Researcher: A tyrosine on one strand of the target, a bacterial SRPBCC family protein, meets two loops of the starting nanobody at once.

The target sequence is: MDVSLEYYTKSHCISVKKKINGSREDVWELISKPSNLELFHPFCKSNKTIKWPGVGSIDELIYLNNFKLVREFFKWKKNEGYQLLIGRKGGRKSLVVWEIIKESKDIFLSITVYPHIFRDKPKIISFLPYLFIVKPNMKRYLENVINGLNWHLMHSKPVPKNLFGKHKWFSNLN

The starting nanobody is: DVQLQESGGGLVQAGGSLRLSCAASGSTFGIVAMGWWRQAPGKEREFVARIIFEDRTNLADSVKGRFTISIDSAENTLALQMNRLKPEDTAVYYCFALKRRKYWGQGTQVTVSS

The predicted pose of the binder on its target:
Amino acid sequence: MDVSLEYYTKSHCISVKKKINGSREDVWELISKPSNLELFHPFCKSNKTIKWPGVGSIDELIYLNNFKLVREFFKWKKNEGYQLLIGRKGGRKSLVVWEIIKESKDIFLSITVYPHIFRDKPKIISFLPYLFIVKPNMKRYLENVINGLNWHLMHSKPVPKNLFGKHKWFSNLN
Amino acid sequence: DVQLQESGGGLVQAGGSLRLSCAASGSTFGIVAMGWWRQAPGKEREFVARIIFEDRTNLADSVKGRFTISIDSAENTLALQMNRLKPEDTAVYYCFALKRRKYWGQGTQVTVSS
């Protein structure tokens, strides 16, 4: 079943956009490296490439709590960004867009997620937990991924794990 | 910051064909889907066809087998081939694109005479 576009409104996708202290080329070079999530993603345990780079790329992201997702890249444009499907192997997928944006003299990175839980029309009772629990937690997660990218660009070191705090869904709570 | 321009509408006799085009411009990289909706006089706007991930297509049941949707990603141009047109296909046809929200074109009139 294909995605129902009736649900892809501004309130249904999760999008963050943050200023980057670096050039468009710096961001692109970083996010297009194999295993790049190990460098800047604060919740990443490991990021193994299966096929890289370009359209048709596949990699694995293992979170600090061993939760594993696979990324499948289907759009890839140098210095602009990429689009990918992310999910458990054999499971439902979410659509993710990474976009490098220049506004005036500033560089921004935008990450937008179209969650699989709204692939069909949602039932009315599932919308409230999405709006008040799922969406804010996902937004905070995405902001910290970009914060990790900025940190890495500044320090030229792999981002310390959980640098911006642990995350209930992706960190070990021990 | 996405602009959509439709073309190819017009008047055609029942059983005829038309090809609609929609060119996308502006900040187009993040577009994740494109498609067509139509609105007949006095009726609500209804889904016609869409393409997602540049290779997944869906068509409304009322147009399956008669309409084909395709995209030229090099030109950012969406096409709708409409064959065996019927008077009930008469409507304003709107191109849309999805990038965090829906963007709409201004519409192109399709009129099918009986």
């Amino acid at each position: 079943m294909d995605v129902s576009l009736e649900y892809y409104t501004k309130s249904h996708c999760i999008s963050v956009k943050k200023k980057i202290n670096g050039s468009r080329e710096d961001v692109w070079e970083l996010i297009s490296k194999p295993s790049n999530l190990e460098l800047f993603h604060p919740f990443c345990k490991s990021n193994k490439t299966i096929k890289w780079p370009g359209v048709g790329s596949i990699d694995e992201l293992i979170y600090l709590n061993n939760f594993k997702l696979v990324r499948e890249f289907f759009k890839w444009k140098k210095n602009e960004g990429y689009q990918l499907l992310i999910g458990r192997k054999g499971g439902r997928k979410s659509l993710v867009v990474w976009e490098i944006i220049k506004e005036s003299k500033d560089i921004f990175l935008s990450i937008t997620v179209y969650p699989h839980i709204f692939r069909d029309k949602p039932k009315i009772i599932s919308f409230l937990p999405y709006l008040f629990i799922v969406k804010p937690n996902m937004k905070r997660y995405l902001e910290n991924v970009i914060n990790g990218l900025n940190w890495h660009l500044m320090h030229s070191k792999p981002v310390p794990k959980n640098l911006f705090g642990k995350h209930k869904w992706f960190s070990n709570l021990n | 910051d996405v602009q959509l321009q439709e073309s190819g509408g017009g008047l055609v006799q029942a059983g005829g064909s038309l090809r609609l085009s929609c060119a996308a411009s502006g900040s187009t990289f993040g577009i994740v889907a494109m498609g067509w909706w139509r609105q007949a006089p006095g009726k609500e706007r209804e889904f016609v066809a869409r393409i997602i991930f540049e290779d997944r297509t869906n068509l409304a049941d009322s147009v399956k087998g008669r309409f084909t949707i395709s995209i030229d990603s090099a030109e950012n141009t969406l096409a709708l081939q409409m064959n065996r047109l019927k008077p009930e296909d008469t409507a304003v046809y709107y191109c849309f694109a999805l990038k965090r929200r829906k963007y709409w074109g201004q519409g192109t009139q399709v009129t099918v005479s009986s």

With both chains numbered sequentially, without an antibody scheme, that tyrosine is the target's Tyr114. What surrounds it?

Modeller: A site made of several strands, a helix near the N-terminus and the loop carrying the target's Ile117 and Phe118. All structures and binding effects here are computed, with no experimental test. Each trial is compared with the incumbent, the best design so far, and replacements are always in the binder.

Researcher: The first trial puts aspartate in place of Asn58, isoleucine in place of Phe96 and asparagine in place of Arg100. Asn58 has no lasting contact and Phe96 grazes the target's Leu5. Arg100, in CDR3, lies against the target's Cys13 and Thr112 and hydrogen-bonds through backbone to Lys10 and Tyr114. What happens?

Modeller: The result is a much poorer predicted binder. Asn100 only brushes the target's Tyr114, and the other two make no steady contact. Losing arginine's reach probably matters, though three simultaneous replacements leave that uncertain.

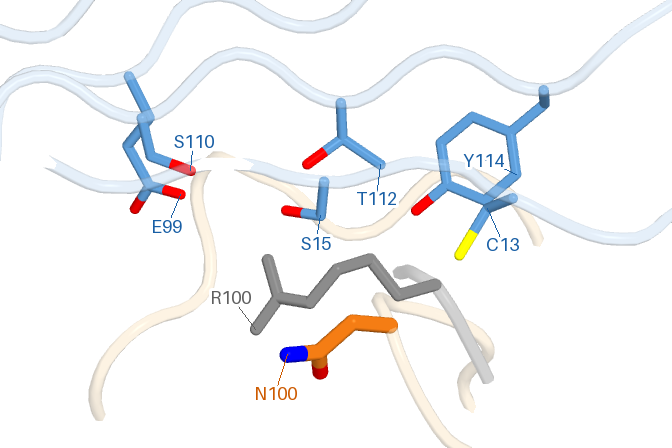
Asparagine in place of Arg100 near the target's Cys13, Thr112 and Tyr114, with the old side chain gray, the new one orange and target residues blue. These views use one predicted model apiece and draw its polar contacts as dashes; the text counts only contacts that most of the models share.

Researcher: What about serine in place of Phe53, a CDR2 residue resting on the target's Phe74?

Modeller: Predicted binding is about the same, and the incumbent stays. Serine still touches the target's Phe74, and the binder shifts, bringing its Val32 and Ile52 against the target's Ile117. Those contacts may offset the lost ring.

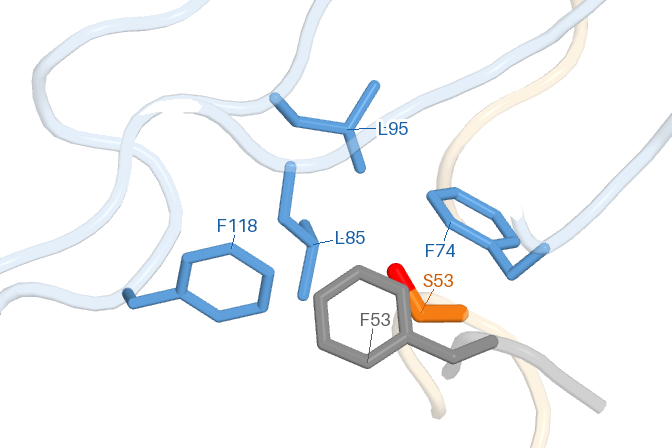
Serine in place of Phe53 near the target's Phe74, Leu85 and Leu95.

Researcher: Next come valine in place of Phe29, phenylalanine in place of Ala33 and isoleucine in place of Arg50. Phe29, in CDR1, nestles among the target's Lys75, Lys77, Glu80, Gly81, Tyr82 and Glu99. Ala33 has no steady partner, and Arg50 touches the target's Leu5.

Modeller: This design is predicted to bind more weakly. Phe33 reaches the target's Tyr8 and Ile50 keeps Leu5, but Val29 no longer packs against Lys75 or Tyr82. An underfilled pocket is one plausible cause among the three replacements.

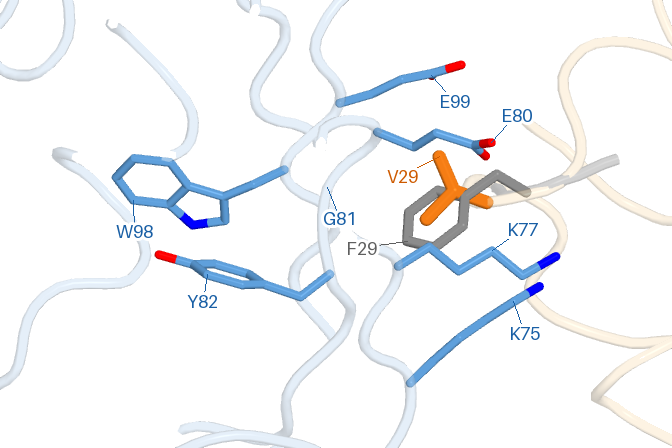
Valine in place of Phe29 among the target's Lys75, Lys77, Glu80 and Tyr82.

Researcher: And threonine in place of Phe29 alone, in that same pocket?

Modeller: It is a poorer predicted binder. Threonine hydrogen-bonds to the target's Glu80 and keeps the backbone bond to Gln83, but packs only against Glu80 and Gly81. A hydrogen bond apparently cannot replace a broad ring lying along the hydrocarbon stems of charged side chains.

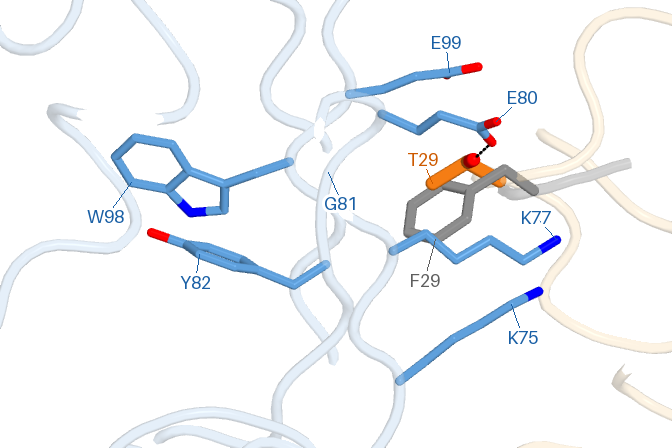
Threonine in place of Phe29 near the target's Glu80, Gly81 and Tyr82.

Researcher: What does leucine in place of Lys102 do? That CDR3 lysine has no stable contact.

Modeller: It gives a better predicted binder, which becomes the incumbent. Leucine settles against the target's Thr9. The pose shifts, so the binder's framework Trp37 meets the target's Ser4 and Leu5, and the binder's Val32 meets Ile117. A nonpolar side chain probably lets this face sit more snugly on the helix.

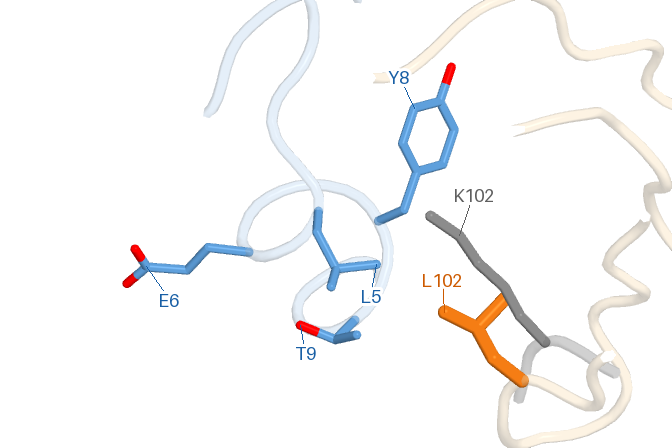
Leucine in place of Lys102 beside the target's Leu5, Tyr8 and Thr9.

Researcher: On this incumbent, Phe53 has no steady partner. How does serine in place of Phe53 fare here?

Modeller: Predicted binding hardly changes, so phenylalanine stays. Serine touches the target's Phe74, while the binder's Arg50 trades a hydrogen bond to the backbone of the target's Ile117 for one to that of Tyr8. The gains and losses seem to cancel.

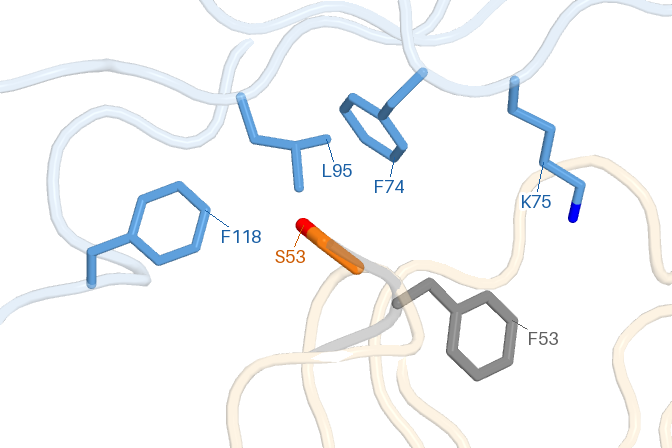
Serine in place of Phe53 near the target's Phe74, Lys75 and Leu95.

Researcher: Now take asparagine in place of Gly30, with phenylalanine in place of both Leu98 and Lys99. Gly30 skims the target's Gln83, Val97 and Glu99, Leu98 leans on its Tyr114, and Lys99 forms a salt bridge with its Glu99.

Modeller: The design is predicted to bind far more weakly, and it has no reliable placement on the target, so new contacts cannot be read. Crowding where glycine sat, added bulk and the lost charge pair are all possible causes.

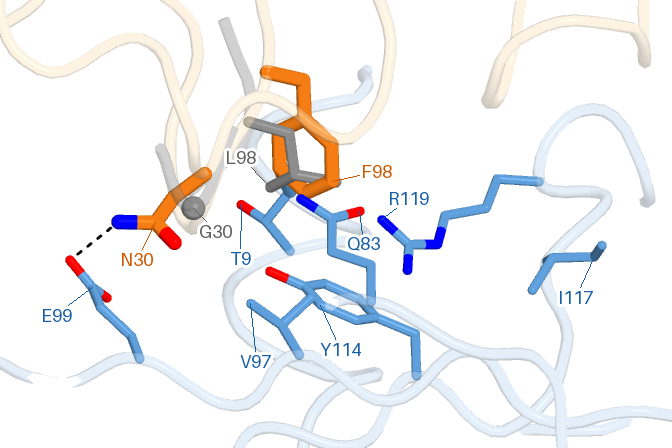
Phenylalanine in place of Leu98 and asparagine in place of Gly30, with the target's Gln83, Val97, Glu99 and Tyr114.

Researcher: In CDR2, consider valine in place of Glu54, glycine in place of Asp55 and aspartate in place of Asn58. Glu54 grazes the target's Phe74, Asn58 grazes its Asp120, and Asp55 has no regular contact.

Modeller: This one is predicted to bind more tightly, and all three replacements carry forward. Val54 packs against the target's Phe74, Leu85 and Phe118, while Gly55 and Asp58 make no steady contact. The binder's Glu75 also pairs with the target's Lys75. Valine should suit that hydrophobic patch better than a carboxylate does, although its contribution is not isolated.

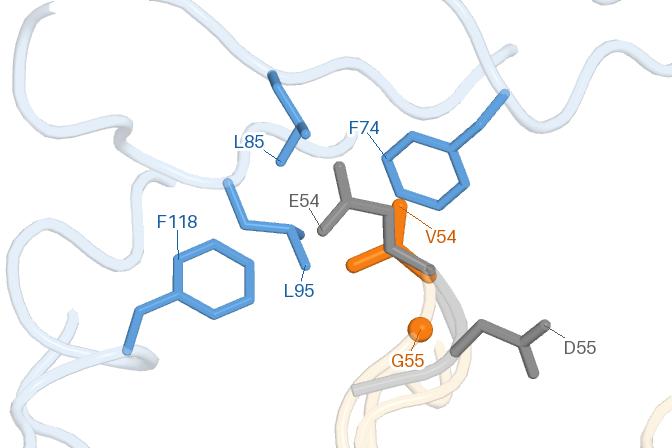
Valine in place of Glu54 and glycine in place of Asp55 near the target's Phe74, Leu85 and Phe118.

Researcher: Then what of tryptophan in place of Val54, which touches those three hydrophobic target residues?

Modeller: That makes a poorer predicted binder, so valine stays. Tryptophan reaches the target's Leu95 and Ile117 but loses Leu85. The binder's Ile52 also leaves Ile117, and its Arg100 loses a salt bridge to the target's Glu99. The large ring may unsettle the surrounding fit.

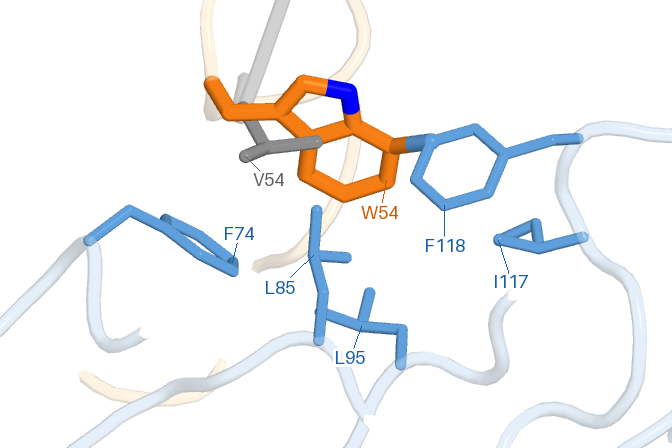
Tryptophan in place of Val54 among the target's Phe74, Leu95, Ile117 and Phe118.

Researcher: What about alanine in place of Ile31, a CDR1 residue only lightly touching the target's Gln83?

Modeller: The nanobody is predicted to bind more weakly. Ala31 makes a backbone hydrogen bond to that glutamine, but the binder's Val32 and Ile52 both lose the target's Ile117. Isoleucine's own contacts do not explain this; it may support the neighbouring loops.

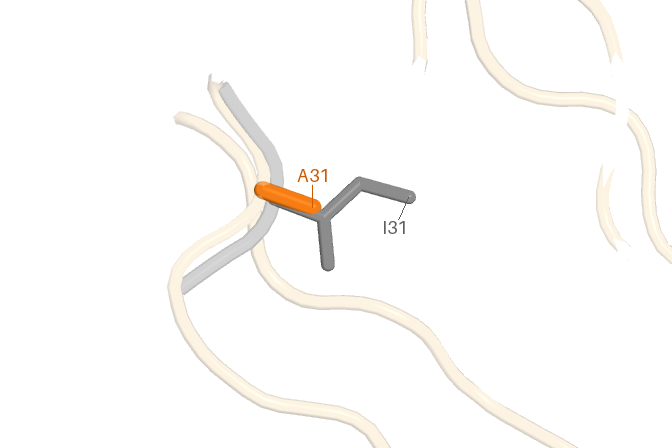
Alanine in place of Ile31, with no target residue close enough to be drawn.

Researcher: And valine in place of Leu102, which sits against the target's Thr9?

Modeller: Predicted binding is essentially level, and leucine is kept. Valine touches the target's Thr9 and Lys10, and the binder's Trp104 also reaches Thr9. Either aliphatic side chain seems to serve here.

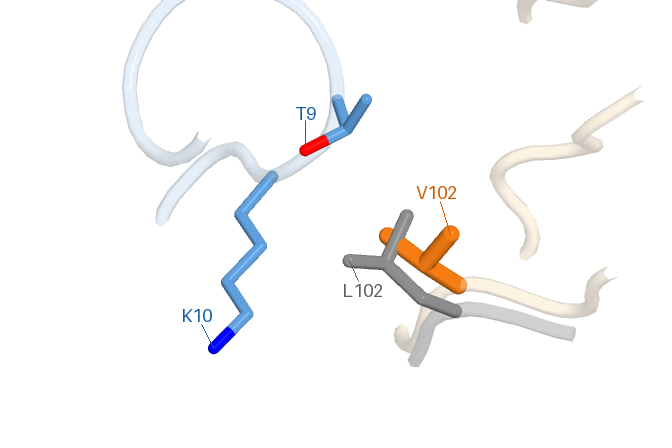
Valine in place of Leu102 beside the target's Thr9 and Lys10.

Researcher: How about tyrosine in place of Leu98, next to the target's Tyr114?

Modeller: There is no clear change in predicted binding, so the incumbent stands. Tyrosine spans the target's Tyr8, Tyr114 and Ile117, but the binder's Val32 loses Ile117 and its Arg100 loses the salt bridge to the target's Glu99. The ring seems to redistribute contacts without a net benefit.

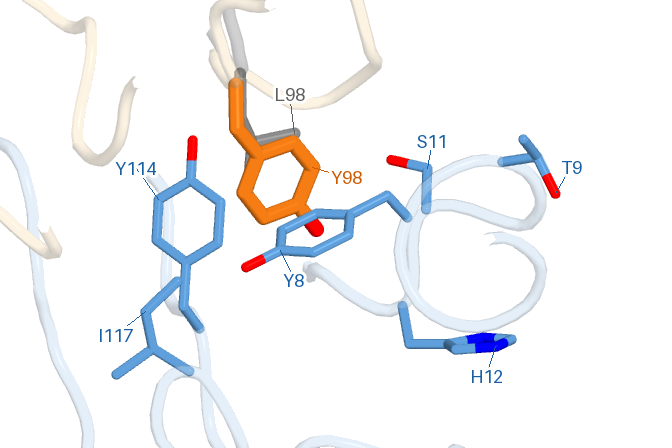
Tyrosine in place of Leu98 among the target's Tyr8, Tyr114 and Ile117.

Researcher: Next is tyrosine in place of Arg50. This CDR2 arginine lies against the target's Tyr8 and hydrogen-bonds to its backbone.

Modeller: The variant is a poorer predicted binder. Tyr50 finds no lasting contact, and the binder's Val32 slips off the target's Ile117. A flexible arginine can probably deliver a hydrogen bond where a rigid ring cannot.

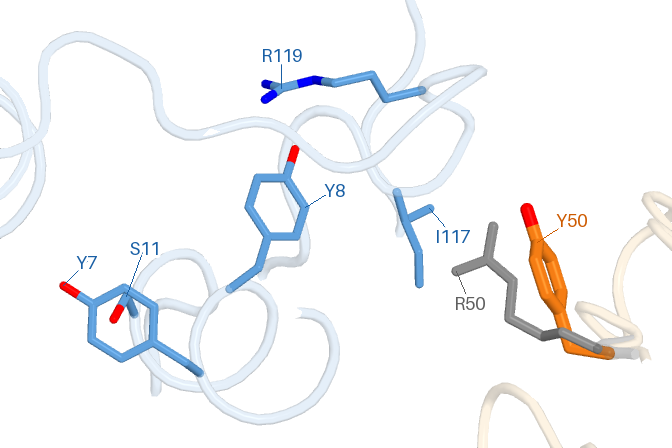
Tyrosine in place of Arg50 near the target's Tyr8, Ile117 and Arg119.

Researcher: With Val54 and Gly55 beside it, Phe53 still has no steady contact. What does serine in place of Phe53 do now?

Modeller: Here it yields a better predicted binder, the new incumbent. Serine hydrogen-bonds to the target's Gln83, and the binder's Arg50 regains its bond to the backbone of the target's Ile117, though Arg100 gives up its salt bridge. Serine made no such bond in its two neutral trials, so the altered loop may be what positions its hydroxyl.

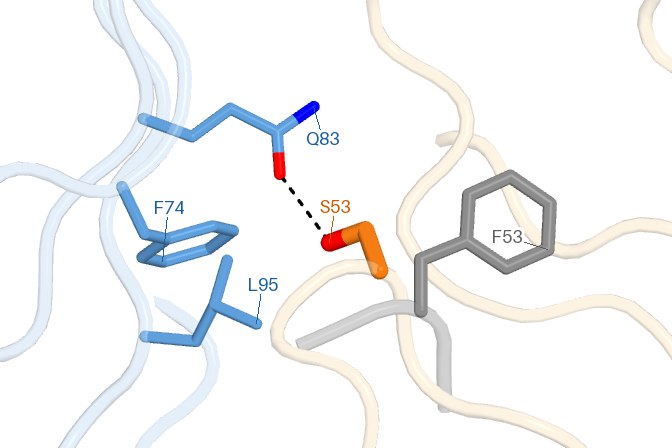
Serine in place of Phe53 near the target's Phe74, Gln83 and Leu95.

Researcher: Now take glycine in place of Ser53, methionine in place of Leu98 and serine in place of Arg100. Ser53 bonds to the target's Gln83, and Leu98 touches its Tyr8 and Tyr114. Arg100 runs along its Cys13, Ser15 and Thr112, with a backbone bond to Tyr114.

Modeller: The combination is predicted to bind much more weakly and is dropped. Gly53 loses the hydrogen bond, Met98 keeps only the target's Tyr8, and Ser100 makes just glancing contacts. The binder's Lys99 also loses its salt bridge. Both trials that shorten Arg100 fare badly, which suggests its length matters, but neither tests it alone.

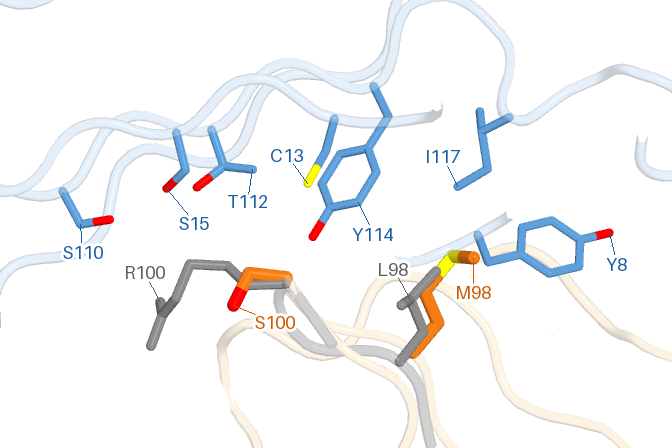
Serine in place of Arg100 and methionine in place of Leu98 near the target's Tyr8, Cys13, Thr112 and Tyr114.

Researcher: And leucine in place of Phe29? The ring currently packs against the target's Lys75, Lys77, Gly81, Tyr82 and Glu99.

Modeller: Leucine gives a poorer predicted binder. It packs only against the target's Glu80 and Gly81, keeping the backbone bond to Gln83 but losing one to Lys75. Together with threonine and valine, this suggests the pocket needs the ring's size and flat shape as well as hydrophobicity.

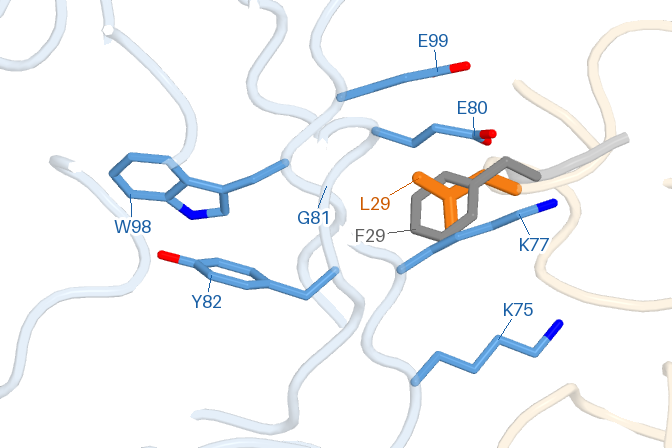
Leucine in place of Phe29 among the target's Lys75, Glu80, Gly81 and Tyr82.

Researcher: Which design comes out best overall?

Modeller: The one carrying Ser53, Val54, Gly55, Asp58 and Leu102. It is a far better predicted binder than the start, with a confidently modelled interface.

Its sequence is: DVQLQESGGGLVQAGGSLRLSCAASGSTFGIVAMGWWRQAPGKEREFVARIISVGRTDLADSVKGRFTISIDSAENTLALQMNRLKPEDTAVYYCFALKRRLYWGQGTQVTVSS

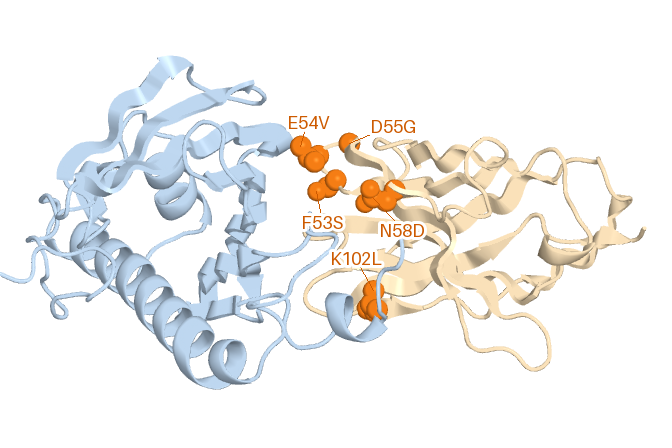
The whole final complex, with the target pale blue, the binder pale orange and side chains that differ from the start as orange spheres.

Researcher: So what does this target want from a binder?

Modeller: The predictions favor phenylalanine at binder position 29, filling the pocket around the target's Gly81 and Tyr82. They favor a compact hydrophobe at 54 against the target's Phe74, Leu85 and Phe118, and, in that loop setting, serine at 53 to reach Gln83. Position 102 suits leucine or valine on the target's helix, and 98 accepts leucine or tyrosine beside its Tyr114.

They also favor keeping the binder's Arg50 for hydrogen bonds, and Ile31, perhaps to help Val32 and Ile52 stay on the target's Ile117. Arg100 along the strands and Lys99 opposite the target's Glu99 look worth keeping too, though that evidence comes from combined replacements. They argue against smaller side chains at 29, 31 and probably 100, tryptophan at 54, tyrosine at 50 and lysine at 102.